Side-chain substitutions in a nanobody against GFA

The target was the glutathione-dependent formaldehyde-activating enzyme (GFA) from Alphaproteobacteria.

Target sequence: MPANPFNTPPPYEGGCACGAVRYRIEAETIGSRVCHCRICQKAMASPFLAVASFPKKAVTVTGETARWRSSERLWRHFCPKCGSSVTLEPLDGDRLGFPLATLDDPQSINPEMHIWVSAKVPWLMLSDGLPQYPEGSPEPYRTA

Starting nanobody, numbered sequentially along the chain: EVQLVESGGGLVQAGGSLRLSCVASGIDVDEYELAWYRQPPGNERDWVATIMDGYTYYADSVKGRFTVSRDNAKNTLYLQMNSLEPEDTATYYCWDRDNRIWGQGTLVTVSS

All structures and binding effects described here were computed rather than measured.

The first candidate changed Glu31 to Ile in the nanobody's CDR1, and predicted affinity was essentially unchanged. Glu31 had rested against target Glu72, putting like charges close together. Isoleucine kept the contact without the repulsion, but this brought no evident benefit, and the starting design was retained.

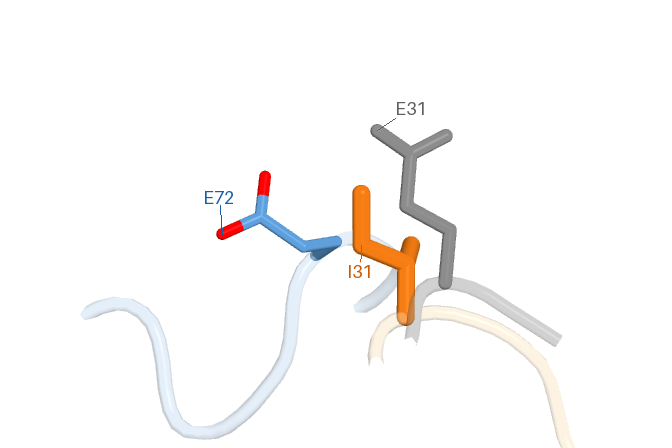
Glu31 to Ile beside target Glu72, with the old side chain in gray, the new one in orange and the target in blue. In every panel, a dashed line is a polar contact in that particular model; only those that persist from model to model count as bonds in the text.

Combining Arg97 to Val with Asp98 to Leu in CDR3 sharply decreased predicted affinity. Arg97 had hydrogen-bonded to the backbone of target Ser137, and Asp98 had formed a salt bridge with target Arg73. Aliphatic side chains can do neither, and the candidate could not be placed reliably on the target. Either substitution might have been responsible, and both were discarded.

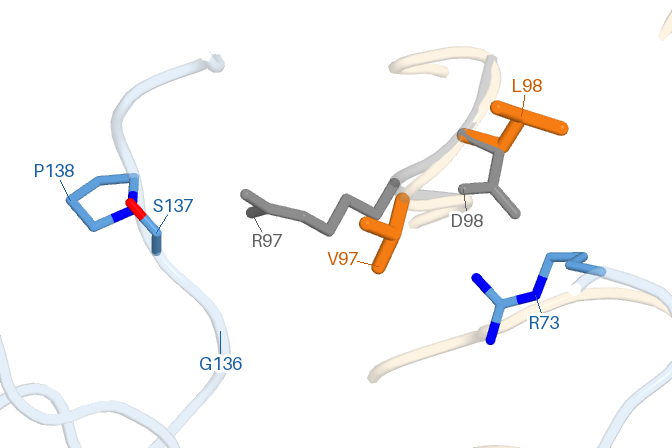
Arg97 to Val and Asp98 to Leu, laid onto the earlier design's pose, with target Arg73, Gly136, Ser137 and Pro138.

With Arg97 to Leu alone, the nanobody was predicted to bind more weakly than the starting design. Its binding position was uncertain even with Asp98 intact, suggesting that arginine's hydrogen bond to the target backbone mattered in its own right. Arg97 stayed.

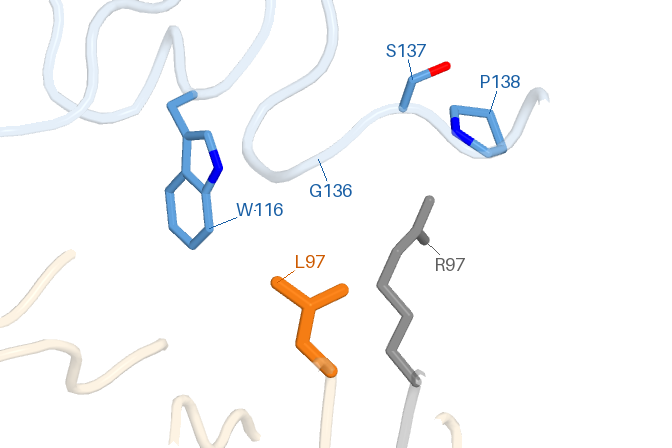
Arg97 to Leu, with target Trp116, Gly136, Ser137 and Pro138.

Changing Tyr57 to Met in CDR2 caused a large decrease in predicted affinity. The tyrosine had lain against target Cys37, Arg38, Trp116 and Ala119 and hydrogen-bonded to the backbone of Arg38. No dependable complex emerged with methionine, which is hydrophobic but probably could not stand in for a flat ring tipped with a hydroxyl. The substitution was dropped.

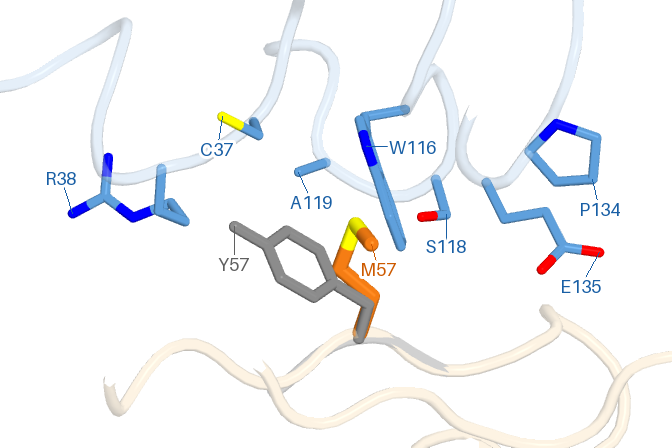
Tyr57 to Met, laid onto the earlier design's pose, with target residues including Cys37, Arg38, Trp116 and Ala119.

A candidate carrying Asp53 to Ile in CDR2 was predicted to bind much more weakly. Asp53 had touched Ile39 in a target helix, so a hydrophobic replacement might have seemed a natural match. The candidate had no well-defined binding position, however, and the original contact did not explain why. Aspartate was kept.

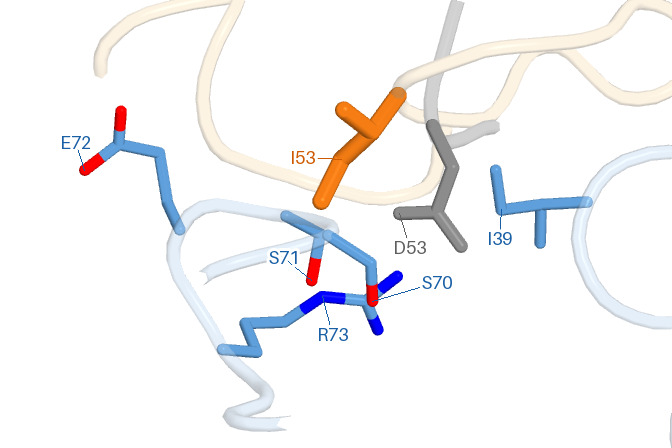
Asp53 to Ile, laid onto the earlier design's pose, with target Ile39 and Ser70 through Arg73.

When the nanobody's Arg97 was changed to Glu, predicted affinity decreased steeply. A carboxylate cannot donate a hydrogen bond to the backbone of target Ser137, and that target loop already carried the acidic Glu135 and Glu139. Repulsion may have added to the loss, although the complex was too uncertain to show it. The candidate was set aside.

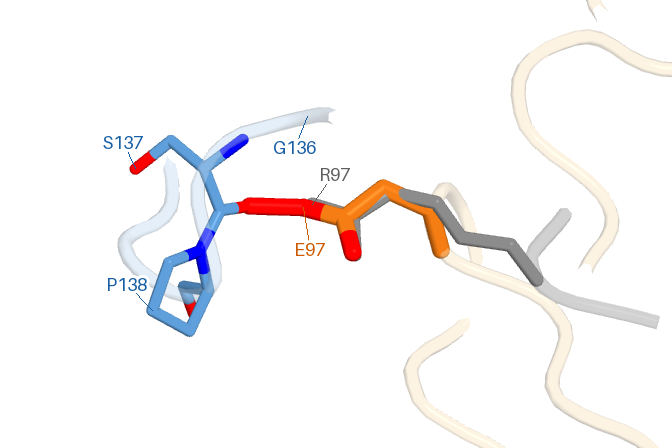
Arg97 to Glu, with target Gly136, Ser137 and Pro138.

The CDR2 substitution Tyr57 to Ala greatly decreased predicted affinity. It removed the ring that had spanned target Cys37 and Arg38 on one side and Trp116 and Ala119 on the other, and no reliable binding position remained. Together with the methionine result, this suggested that the site depended on tyrosine's shape, its hydrogen bond or both. Tyr57 was retained.

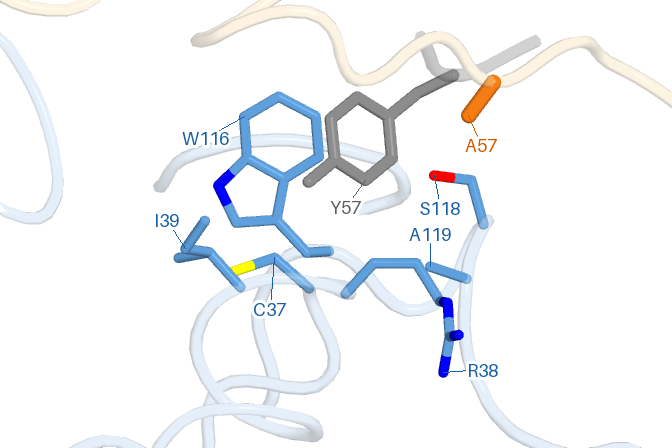
Tyr57 to Ala, with target residues including Cys37, Arg38, Trp116 and Ala119.

With Met52 to Phe in CDR2, the nanobody was predicted to bind far more weakly. Met52 had fitted against target Cys37 and Trp116, whereas the new candidate could not be positioned with confidence. A flexible, unbranched side chain may have suited a space that could not accept a rigid ring. The starting design remained the best design so far.

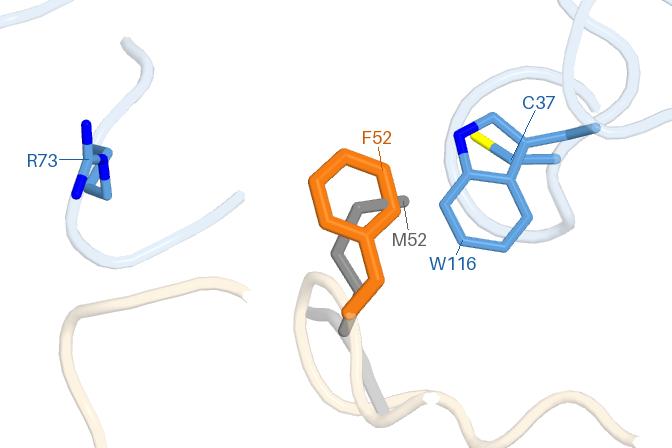
Met52 to Phe, with target Cys37, Arg73 and Trp116.

Changing Asp30 to Leu in CDR1 increased predicted affinity. Asp30 had only grazed target Glu72, and leucine made no consistent contact with the target, so new packing did not explain the gain. Removing a negative charge near Glu72 or altering the shape of CDR1 may have helped. This candidate became the best design so far, and Leu30 was carried forward.

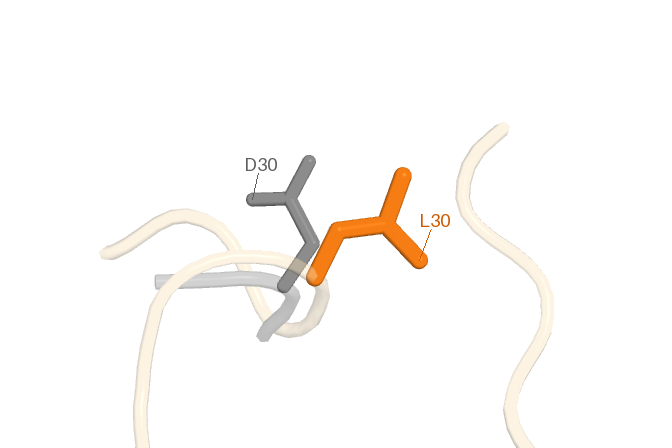
Asp30 to Leu, with no target residue close enough to be drawn.

The next candidate paired Tyr57 to Glu with Tyr58 to Phe in CDR2, and predicted affinity fell far below that of the best design so far. Tyr57 had contacted target Cys37, Trp116 and Ala119 and bonded to the Arg38 backbone, while Tyr58 had merely brushed target Ser118. No trustworthy complex was obtained. Earlier results made the loss of Tyr57 the likelier cause, but the effects were not separated, and neither substitution was kept.

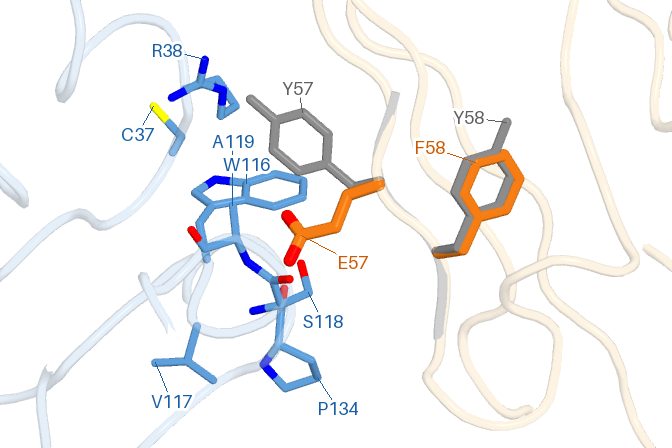
Tyr57 to Glu and Tyr58 to Phe, laid onto the earlier design's pose, with target residues including Cys37, Arg38, Trp116 and Ser118.

Together, Tyr32 to Leu in CDR1 and Tyr55 to Gly in CDR2 produced a large decrease in predicted affinity. Tyr32 had made only marginal contact with target Arg73, but Tyr55 had covered Arg38, Ile39 and Lys42 on the target helix. Glycine offered no side chain and may also have loosened the loop. The binding position became uncertain, and the pair was rejected without either share of the loss being known.

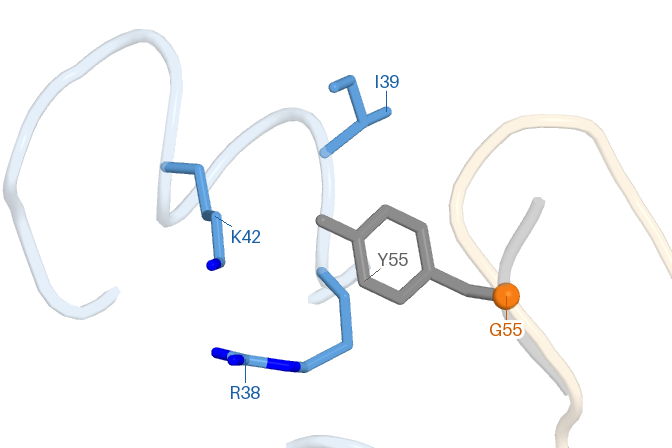
Tyr55 to Gly, laid onto the earlier design's pose, with target Arg38, Ile39 and Lys42.

A nanobody with the single substitution Tyr55 to Leu was predicted to bind much more weakly. It could not be placed reliably, although leucine preserved hydrophobic character. Tyrosine's broad ring was probably better able to cover target Ile39 and the long aliphatic stems of Arg38 and Lys42. Tyr55 stayed.

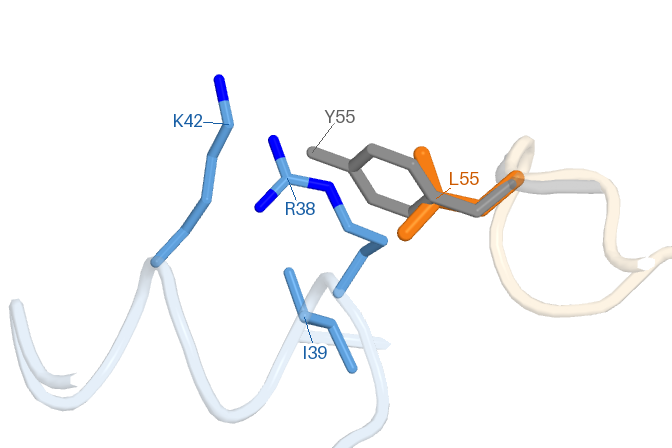
Tyr55 to Leu, laid onto the earlier design's pose, with target Arg38, Ile39 and Lys42.

The substitution Thr50 to Ala in CDR2 increased predicted affinity. Both side chains touched target Trp116. Elsewhere, framework Tyr37 gained packing against target Glu135, while framework Lys63 lost its hydrogen bond to the backbone of target Ser118. A smaller, nonpolar residue beside the tryptophan may have let the surfaces settle together more favorably. Ala50 joined Leu30 in the best design so far.

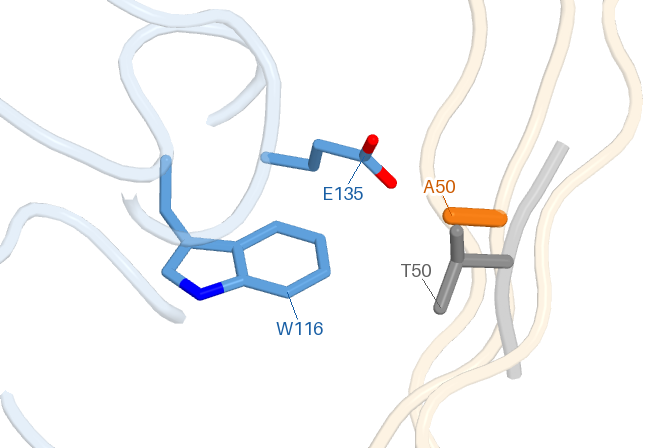
Thr50 to Ala, with target Trp116 and Glu135.

On that background, changing Arg97 to Asp in CDR3 decreased predicted affinity. Arginine had lain against target Gly136 and bonded to the Ser137 backbone; aspartate lost both contacts and brought a negative charge near target Glu135. Nanobody Tyr55 lost contact with target Ile39 but gained a hydrogen bond to Lys42, and nanobody Asp98 and Arg100 gained packing against target Arg73 and Pro138, respectively. These additions apparently did not compensate, and arginine was retained.

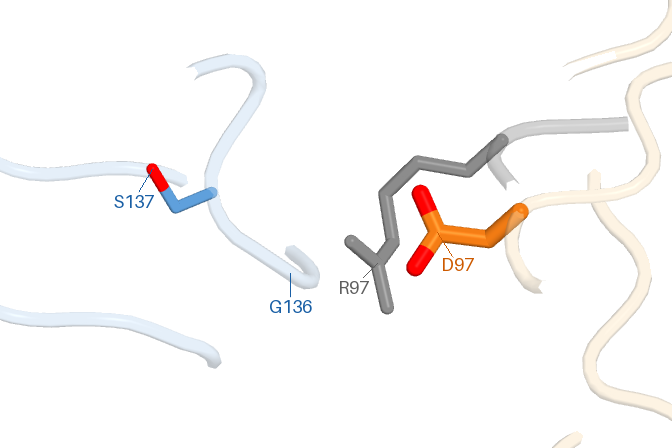
Arg97 to Asp, with target Gly136 and Ser137.

A candidate combining Asp53 to Trp in CDR2 with Asp98 to Gln in CDR3 was predicted to bind far more weakly. Asp53 had only skimmed target Ile39 and Ser71, while Asp98 had paired with target Arg73. Tryptophan may have been too bulky, and neutral glutamine could not preserve a salt bridge. With no reliable complex and neither substitution tested alone, the cause remained open, and both were dropped.

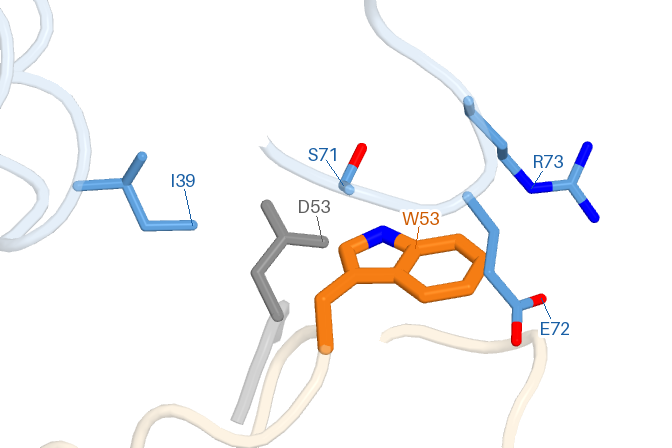
Asp53 to Trp, with target Ile39, Ser71, Glu72 and Arg73.

With Glu31 to Ile in CDR1 and Tyr58 to Phe in CDR2, the nanobody was predicted to bind more tightly than the best design so far. Ile31 removed the like-charge pairing with target Glu72 and lay against both Glu72 and Arg73. Phe58, like the tyrosine, scarcely reached target Ser118, and framework Trp47 lost a hydrogen bond to target Glu135. The contacts at position 31 offered a plausible explanation, but Ile31 alone had made no clear difference in the starting design, so neither substitution could be given the credit. Both were kept.

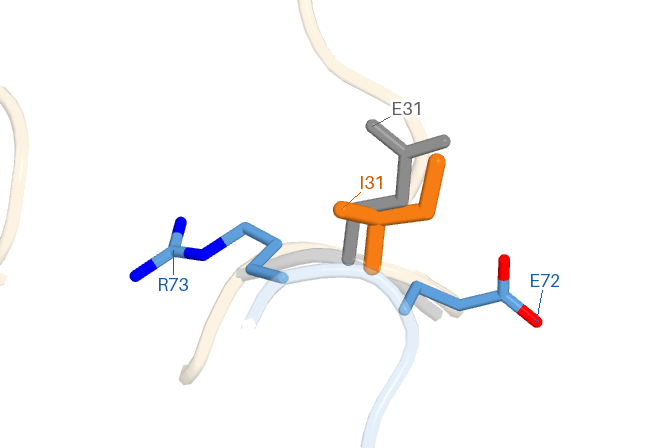
Glu31 to Ile, with target Glu72 and Arg73.

That candidate was the best overall. It carried Asp30 to Leu, Glu31 to Ile, Thr50 to Ala and Tyr58 to Phe, had a confidently modelled interface, and was predicted to bind much more tightly than the starting nanobody.

Final sequence: EVQLVESGGGLVQAGGSLRLSCVASGIDVLIYELAWYRQPPGNERDWVAAIMDGYTYFADSVKGRFTVSRDNAKNTLYLQMNSLEPEDTATYYCWDRDNRIWGQGTLVTVSS

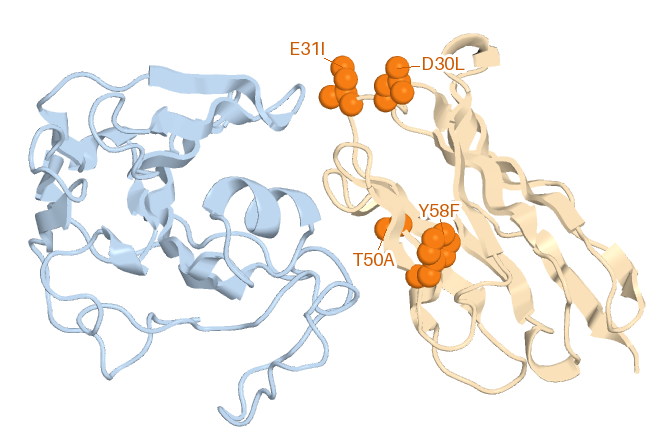
The whole final complex, with the target in pale blue, the nanobody in pale orange and the side chains that differ from the start as orange spheres.

For this target, the predictions favored an interface built around the binder's CDR2. Tyr55 covered target Arg38 and Lys42, and Tyr57 reached from the target's Arg38 backbone to Trp116 and Ala119. Against target Trp116, the preferred side chains were a flexible methionine at binder position 52 and a small alanine at 50. Framework Tyr37 and Trp47 extended the interface to target Glu135, although neither was varied.

In CDR3, the predictions favored Arg97 beside target Gly136 over every hydrophobic or acidic replacement tried, even though its hydrogen bond to target Ser137 was not among the final contacts. Binder Arg100 bonded to the backbone of target Pro138, and binder Asp98 kept its salt bridge with target Arg73, whose value was never tested alone. In CDR1, near target Glu72, the favored design had aliphatic residues in place of acids at positions 30 and 31, the latter adopted together with Phe58.

The predictions argued against giving up the binder's tyrosines at 55 and 57, placing a rigid ring at 52, putting an acid at 97, or replacing Asp53 with a bulky hydrophobic residue. They favored preserving the central aromatic contacts and the CDR3 charges while adjusting the residues around them.